Shaping a minibinder against a bacterial thioesterase domain

A tryptophan sits in a helix near the start of our target, a thioesterase domain-containing protein from a BD1-7 clade bacterium. Around it lie polar side chains and small alanines, followed by a largely hydrophobic stretch. An 88-residue minibinder meets this site mainly with its strands.

Target sequence: MSKWKQALDAAVSGAVQAHLMPPHIQYLSLPPISSWKDNTITIDWQATEDIYQGGGMVFGGYLSALADYAAGTAMLTCIEDDQHFATRNLEMTFKRPVKAGLVTIIAEVIPSEAQEFDVEVQFLNADNNLCAVCHVRQTLISLTRDIA

Starting binder: GDDELLIFAYRYRGEWYVFAVVLRYDDDGRPVAVEPPSELRLRSGEATLSVRADGDEIAAVDIRVEDGELTLDVEMVVPNLRAYFFVL

Predicted starting complex, target first:
Amino acid sequence: MSKWKQALDAAVSGAVQAHLMPPHIQYLSLPPISSWKDNTITIDWQATEDIYQGGGMVFGGYLSALADYAAGTAMLTCIEDDQHFATRNLEMTFKRPVKAGLVTIIAEVIPSEAQEFDVEVQFLNADNNLCAVCHVRQTLISLTRDIA
Amino acid sequence: GDDELLIFAYRYRGEWYVFAVVLRYDDDGRPVAVEPPSELRLRSGEATLSVRADGDEIAAVDIRVEDGELTLDVEMVVPNLRAYFFVL
């Protein structure tokens, strides 16, 4: 099992409390993942009115931040110890308003034969209706470095 | 044991934040945290993070920050402990 999968297990275990997370996760209040399997992560996100825009729904830019976060996390299910990734494109489509309540976020990696991966991120409301979808293109990066 | 040690680090406002999680897998293969994570912050110099499981020290993480650069060295107290390091 790759070290990245071990990090996902640490996240799912509940051991990594919010105050331990890096600044962007804390500042944006990004939720922890709920479960993972190869090529897929799920976040059971409890949306609140704290991030509503003036129209009474979750700010679309926040949904885009969640999609970016979920896509990167899903990549950890399928990369090797010496790999990471860079985001090349993020395309968000809004289909239905997202309101306060349970939102299920599912990020699925579409494996490729090249160094490029597509991640589809779906946002489902409590009624299981698709509210938004994001397509994210990732490029693999090797983490090669000199060690003395 | 079957315990695994995961060490995470990130830099924020001139300090390195380091925390360690000890994972154990139950009979269903699900990850369970053994104890609350051990944590510290260090701007410069040296410090040691004692890592425990079930009240016993299982490892010590020696941390050095020099010119903003982080160096970690892990001393395993128990045999067969696997350790992973992540810079976030």
């Amino acid at each position: 099992m790759s070290k990245w999968k071990q990090a996902l297990d640490a996240a799912v275990s509940g051991a990594v409390q919010a105050h331990l997370m890096p600044p962007h996760i804390q500042y944006l209040s990004l939720p922890p993942i709920s479960s993972w399997k190869d090529n897929t992560i799920t976040i059971d996100w409890q949306a609140t009115e704290d991030i509503y825009q003036g129209g009474g729904m979750v700010f679309g830019g926040y949904l885009s931040a969640l999609a970016d976060y979920a896509a990167g996390t899903a990549m950890l299910t399928c990369i090797e110890d010496d790999q990471h990734f860079a985001t090349r494109n993020l395309e968000m489509t809004f289909k239905r308003p997202v309101k306060a309540g349970l939102v299920t976020i599912i990020a699925e990696v579409i494996p490729s034969e090249a160094q490029e991966f597509d991640v589809e991120v779906q946002f489902l409301n409590a009624d299981n209706n698709l509210c938004a979808v994001c397509h994210v293109r990732q490029t693999l990066i090797s983490l090669t470095r000199d060690i003395a | 044991g079957d315990d695994e040690l995961l060490i995470f680090a990130y830099r924020y406002r001139g300090e390195w934040y380091v925390f360690a999680v000890v994972l154990r897998y139950d009979d269903d293969g699900r990850p369970v945290a053994v104890e609350p994570p051990s944590e510290l912050r260090l701007r410069s110099g040296e410090a040691t993070l004692s890592v425990r499981a079930d009240g016993d020290e299982i490892a010590a993480v020696d941390i050095r920050v020099e010119d903003g650069e982080l160096t970690l060295d892990v001393e395993m107290v128990v045999p067969n402990l696997r350790a992973y390091f992540f810079v976030l």

Every structure and effect here is computed, with outcomes resting on a model's rating of the interface rather than on measurement. Each design is compared with the working design, the best so far, which is initially the starting binder.

With Phe86→Gln, the binder is predicted to bind much more weakly. Phe86, on its eighth strand, rests against the target's Lys3, Trp4 and Ala7. Glutamine yields no reliable pose, but a polar amide plausibly suits this largely nonpolar patch poorly.

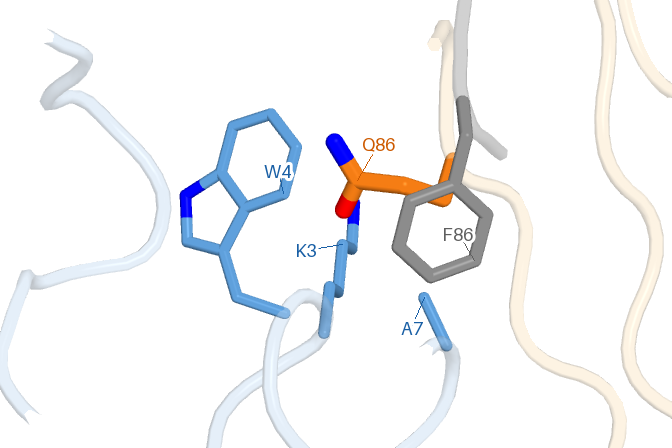
Phe86→Gln beside the target's Lys3, Trp4 and Ala7, with the old side chain gray, the new one orange and target residues blue. The close-ups each come from a single predicted structure, whose polar contacts are dashed; a bond that most other predictions lack is treated as absent in the text.

Tyr10→Phe with Tyr84→Phe is expected to hurt badly. Tyr10, on the first strand, hydrogen-bonds to the target's Met21 backbone and lies against Met21, Pro22 and Pro23, while Tyr84 meets the target's Lys3 and Gln6. Both lose a hydroxyl, and the uncertain model cannot say which loss matters.

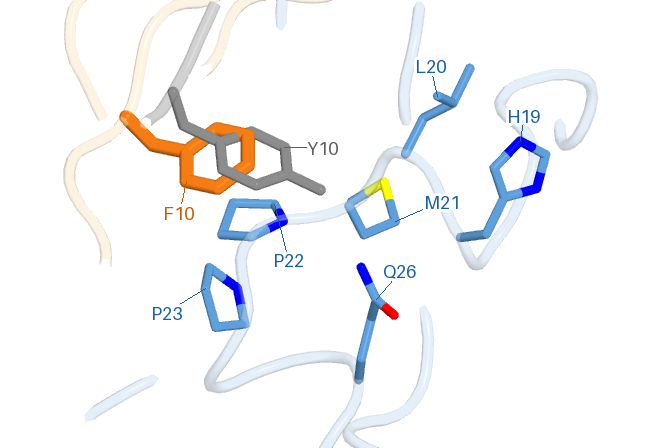
Tyr10→Phe near the target's Met21, Pro22 and Pro23.

Tyr25→Glu leaves predicted binding essentially unchanged. This second-strand tyrosine hydrogen-bonds to the target's Gln6 and Asp9, whereas glutamate makes no lasting contact. The tyrosine's bonds apparently contribute little.

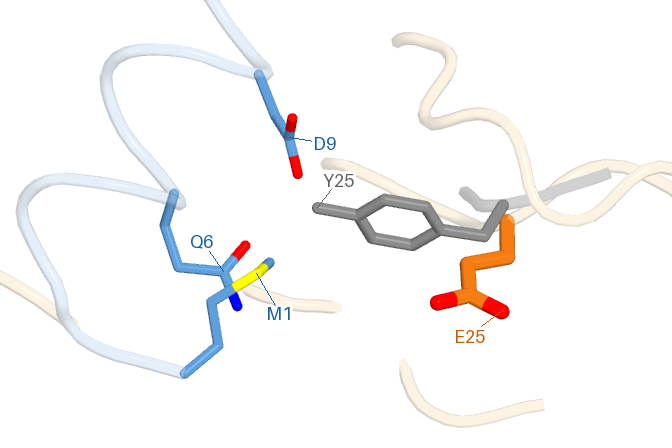
Tyr25→Glu near the target's Gln6 and Asp9.

Leu6→Gln plus Phe86→Tyr is predicted to impair binding severely. Leu6, on the first strand, leans on the target's Gln6. Both edits add polarity to nonpolar side chains at the helix, but there is no trustworthy pose to interpret.

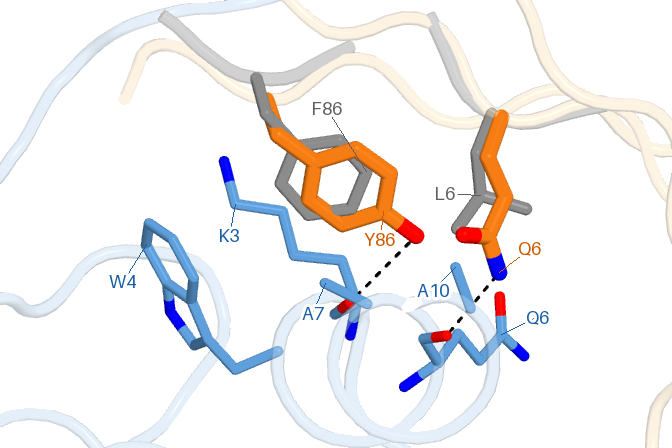
Leu6→Gln and Phe86→Tyr near the target's Lys3, Trp4, Gln6 and Ala7.

For Phe8→Met with Phe86→Tyr, predicted binding is sharply reduced. Phe8, also on the first strand, covers the target's Ala7. Methionine swaps its flat ring for a flexible chain, though the model cannot place this binder with confidence.

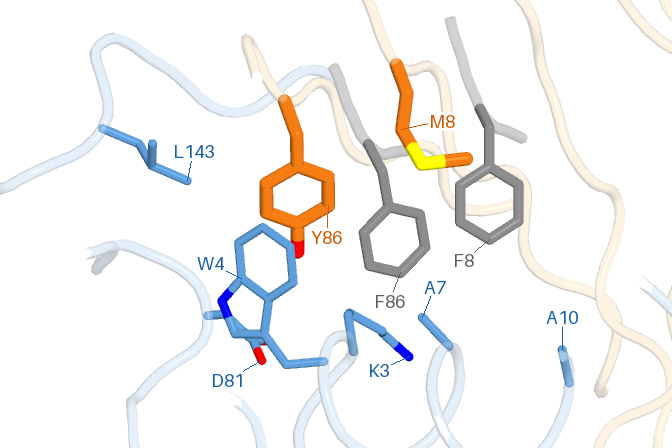
Phe8→Met and Phe86→Tyr near the target's Trp4, Ala7 and Ala10.

Phe19→Glu and Leu88→Thr together are predicted to be very harmful. Phe19, on the second strand, touches the target's Val16 and Leu20, and the binder's terminal Leu88 touches Pro22. No dependable pose emerges, but polar replacements would be awkward partners for these greasy residues.

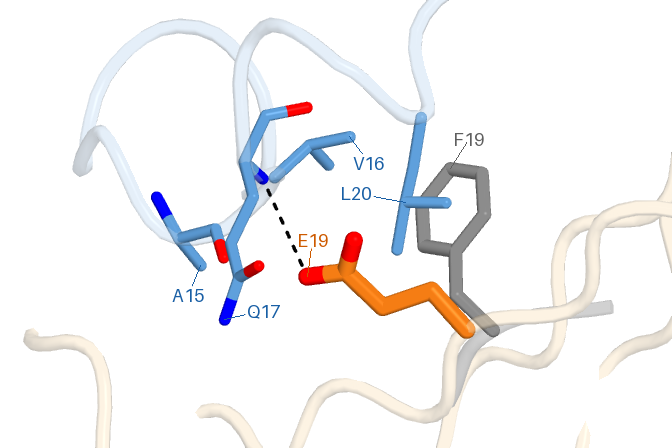
Phe19→Glu near the target's Val16 and Leu20.

Tyr10→Phe with Phe85→Gln is predicted to bind more weakly. Phe10 keeps its packing but cannot hydrogen-bond to the target's Met21 backbone, while Gln85 preserves the eighth strand's backbone bond to Lys3. Contacts with the target's Ala15 and Pro22 fade elsewhere. The missing hydroxyl is a plausible cause, though it is not isolated.

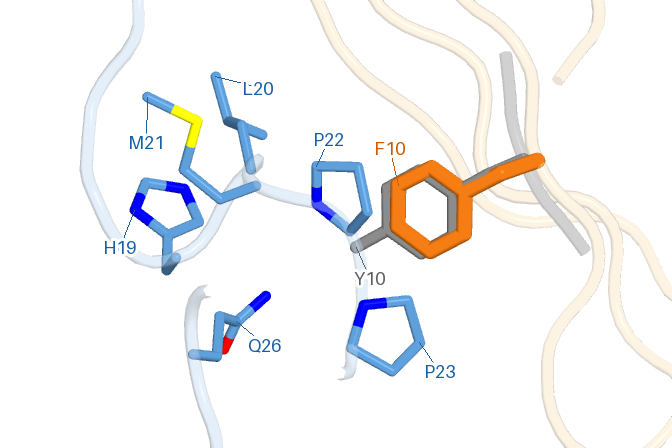
Tyr10→Phe beside the target's Met21, Pro22 and Pro23.

Tyr25→Arg is expected to help. Arginine keeps a hydrogen bond to the target's Gln6 and forms a salt bridge with Asp9. Neither tyrosine nor glutamate offers positive charge, which probably explains the gain. This becomes the working design.

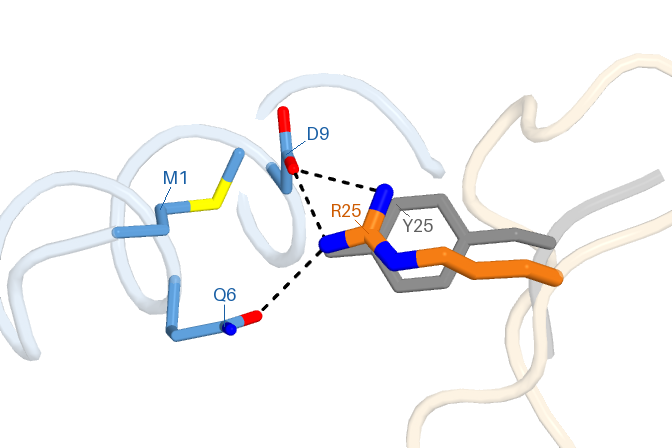
Tyr25→Arg beside the target's Gln6 and Asp9.

Glu4→Lys with Phe19→Leu is predicted to impair binding. On the first strand, Lys4 touches the target's Gln6 without glutamate's hydrogen bond, and the smaller Leu19 reaches Leu20 but not Val16. The binder's Arg25 and Glu39 also lose hydrogen bonds, to Gln6 and His19 respectively. Either edit could be responsible.

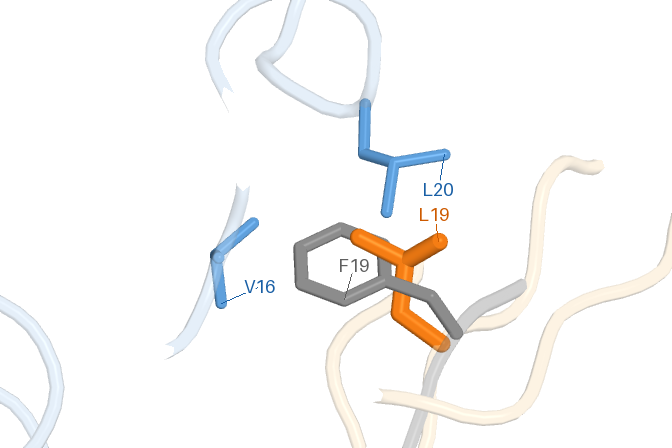
Phe19→Leu near the target's Val16 and Leu20.

Predicted binding falls steeply with Leu6→Phe and Ala33→Gln. Phe6 extends from the target's Gln6 to Ala10, while third-strand Gln33 still meets Ala15. The binder's Phe8 shifts from Ala7 to Val16, and its Glu4 and Leu23 lose contacts with the helix. The added bulk may be displacing neighbors.

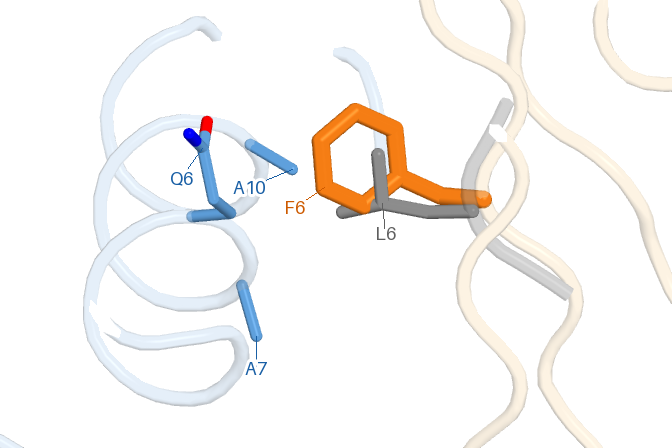
Leu6→Phe beside the target's Gln6, Ala7 and Ala10.

Phe8→Met alone is expected to hurt greatly. Methionine contacts the target's Val16 and abandons Ala7. Hydrophobicity alone seems insufficient here, and the ring may fit better over the small alanine.

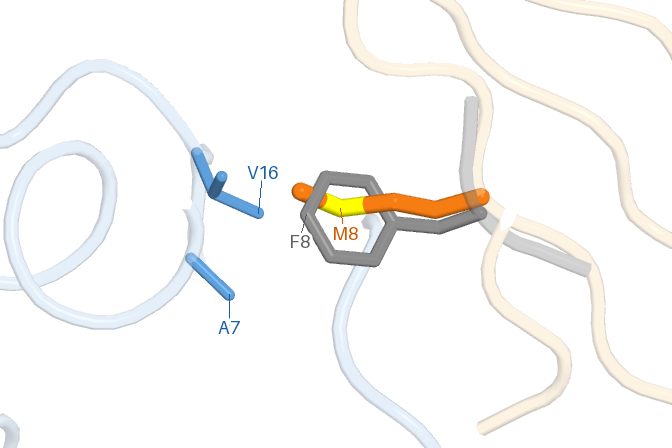
Phe8→Met with the target's Ala7 and Val16.

Phe86→Tyr alone is predicted to be harmless. The ring still meets the target's Lys3, Trp4 and Ala7, and a new hydrogen bond to the Lys3 backbone brings no clear gain, so Phe86 stays. This suggests that Leu6→Gln and Phe8→Met drove the earlier losses in which this edit took part.

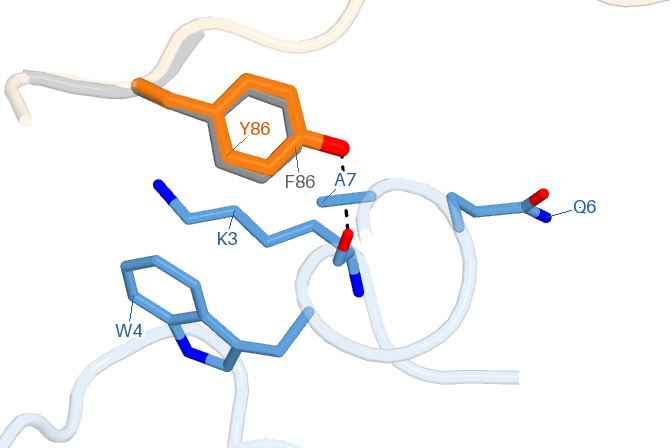
Phe86→Tyr beside the target's Lys3, Trp4 and Ala7.

Arg25→Met with Glu35→Lys is predicted to weaken binding greatly. Methionine only grazes the target's Asp9, giving up the salt bridge and the bond to Gln6. Lys35, in a loop that had no lasting contact through this position, hydrogen-bonds to the target's Gly14 backbone, which apparently does not compensate.

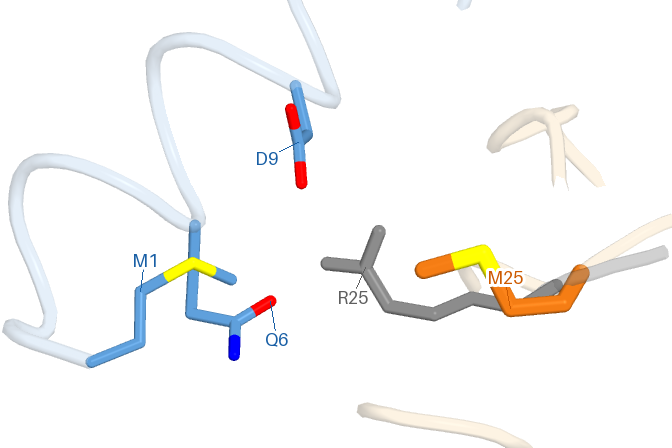
Arg25→Met near the target's Gln6 and Asp9.

After Phe19→Met, predicted binding is reduced. Methionine still touches the target's Val16 and Leu20, but the binder's Leu23 loses Ala10 and its Leu88 loses Pro22. A rigid ring may seat the binder better than a flexible chain does.

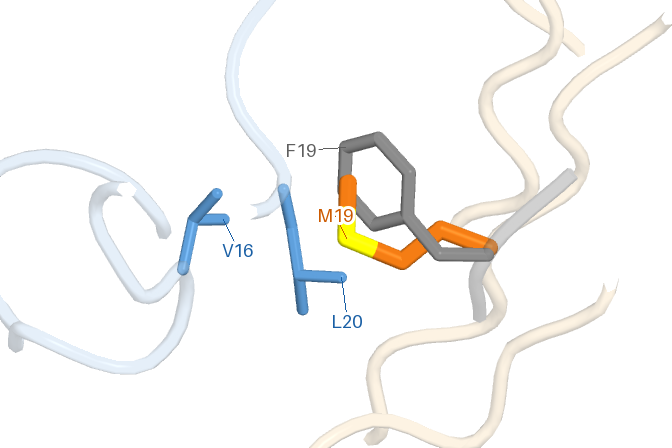
Phe19→Met beside the target's Val16 and Leu20.

Arg25→Leu with Phe85→Trp is predicted to be very harmful. Leucine has no stable hold on the target, while Trp85 retains the backbone bond to the target's Lys3 and reaches Ile147. The lost salt bridge is again a likely contributor, although the tryptophan could share the blame.

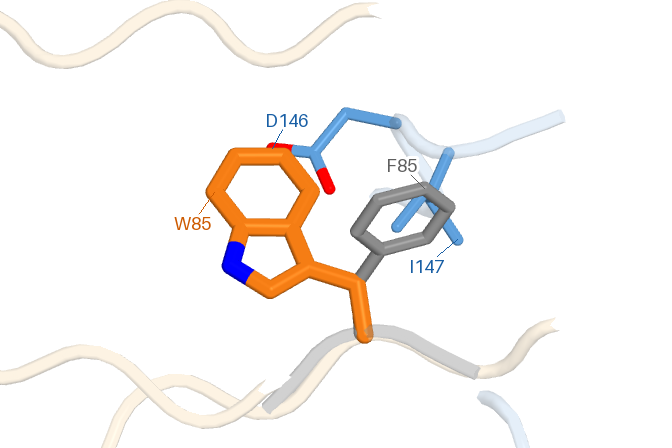
Phe85→Trp near the target's Asp146 and Ile147.

Phe8→Gln with Pro31→Gln is predicted to bind far more weakly. The edits remove the ring over the target's Ala7 and a third-strand proline resting on Asp9. With no reliable pose, the cause is uncertain, though the result fits the earlier sensitivity of binder position 8.

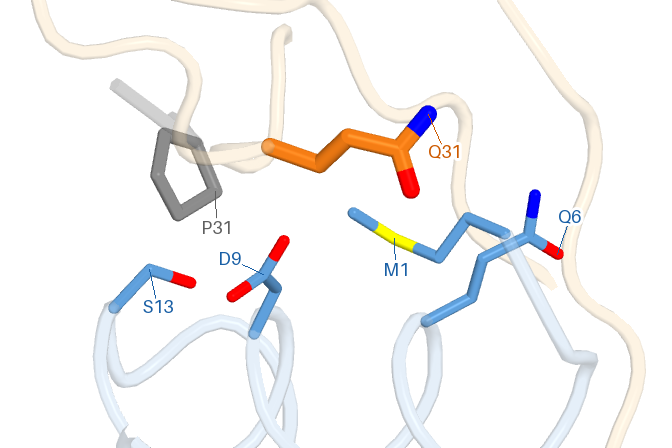
Pro31→Gln near the target's Asp9 and Ser13.

Glu4→Ile with Tyr10→Trp is predicted to improve binding. Ile4 merely brushes the target's Gln6, losing a hydrogen bond. Trp10 keeps contact with the target's Met21, Pro22 and Pro23, extends to Leu20, and hydrogen-bonds to the Leu20 backbone instead of Met21's. A broader ring that still donates a bond is the likelier benefit, though neither edit is tested alone. Both enter the working design.

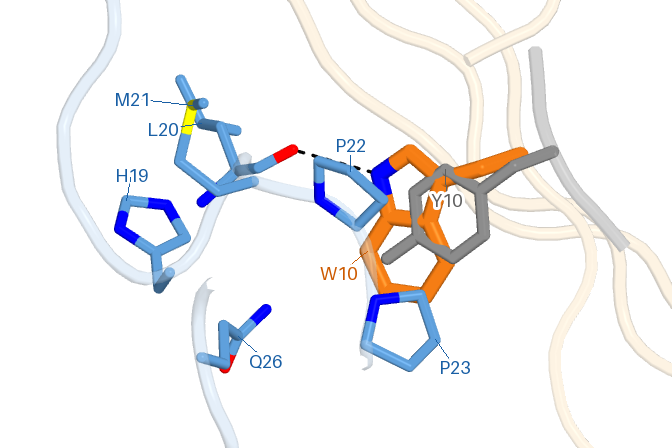
Tyr10→Trp beside the target's Leu20, Met21, Pro22 and Pro23.

With Leu6→Val and Phe86→Val, the binder is predicted to bind more tightly. Val6 still meets the target's Gln6, and Val86 still meets Lys3, Trp4 and Ala7. The binder's Phe8 gains Ala10 and its Leu88 gains Met21, while its Ala33 leaves Ala15 and Phe85 loses the backbone bond to Lys3. Compact valines favor strands and may let the helix settle closer. The pair is carried forward.

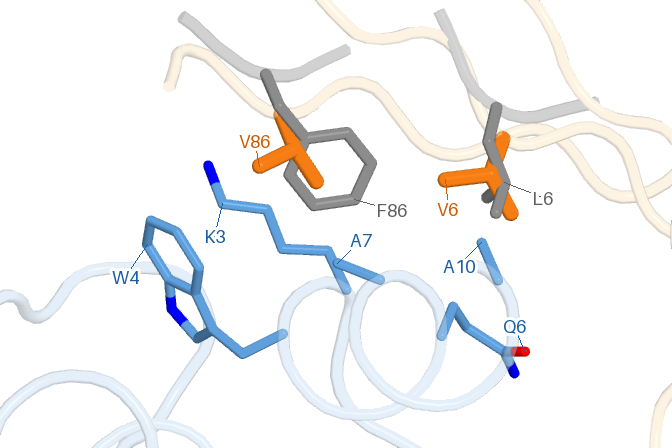
Leu6→Val and Phe86→Val beside the target's Lys3, Trp4, Gln6 and Ala7.

Pro36→Glu with Phe85→Leu makes no real difference to predicted binding. Loop position 36 stays clear of the target, and position 85 only skims Lys3 before and after. Added contacts elsewhere, with the target's Ala15 and Val16, bring no evident benefit, and neither edit is kept.

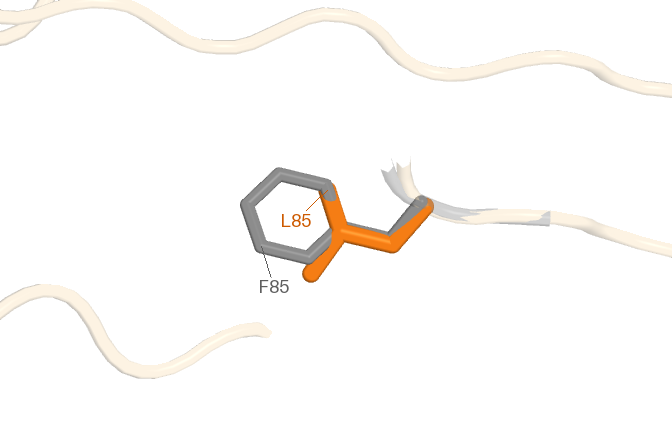
Phe85→Leu, with no target residue close enough to be drawn.

The best design overall combines Glu4→Ile, Leu6→Val, Tyr10→Trp, Tyr25→Arg and Phe86→Val. It has a confidently modelled interface and is predicted to bind much more tightly than the starting binder.

Final binder: GDDILVIFAWRYRGEWYVFAVVLRRDDDGRPVAVEPPSELRLRSGEATLSVRADGDEIAAVDIRVEDGELTLDVEMVVPNLRAYFVVL

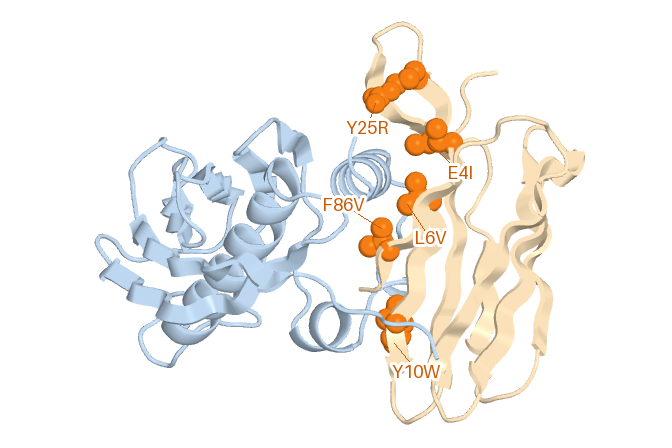
The whole final complex, with the target pale blue, the binder pale orange and side chains that differ from the start as orange spheres.

Along the target's first helix, the predictions favor arginine at binder position 25 to pair with Asp9, and phenylalanine at 8 over Ala7 and Ala10. They favor compact nonpolar side chains at 6 and 86, where the valines help as a pair, although aromatic rings also work at 86. Over the target's hydrophobic stretch, they favor phenylalanine at 19 against Val16 and Leu20, and at 10 a broad ring that can donate a hydrogen bond to the backbone. The binder's Tyr84, Leu88 and Glu39 complete these contacts, though none is tested alone.

The predictions argue against glutamine at 86 and methionine at 8 or 19. Less certainly, since the evidence comes from paired edits, they disfavor a polar or bulky residue at 6, phenylalanine at 10, glutamate at 19 and nonpolar replacements for Arg25.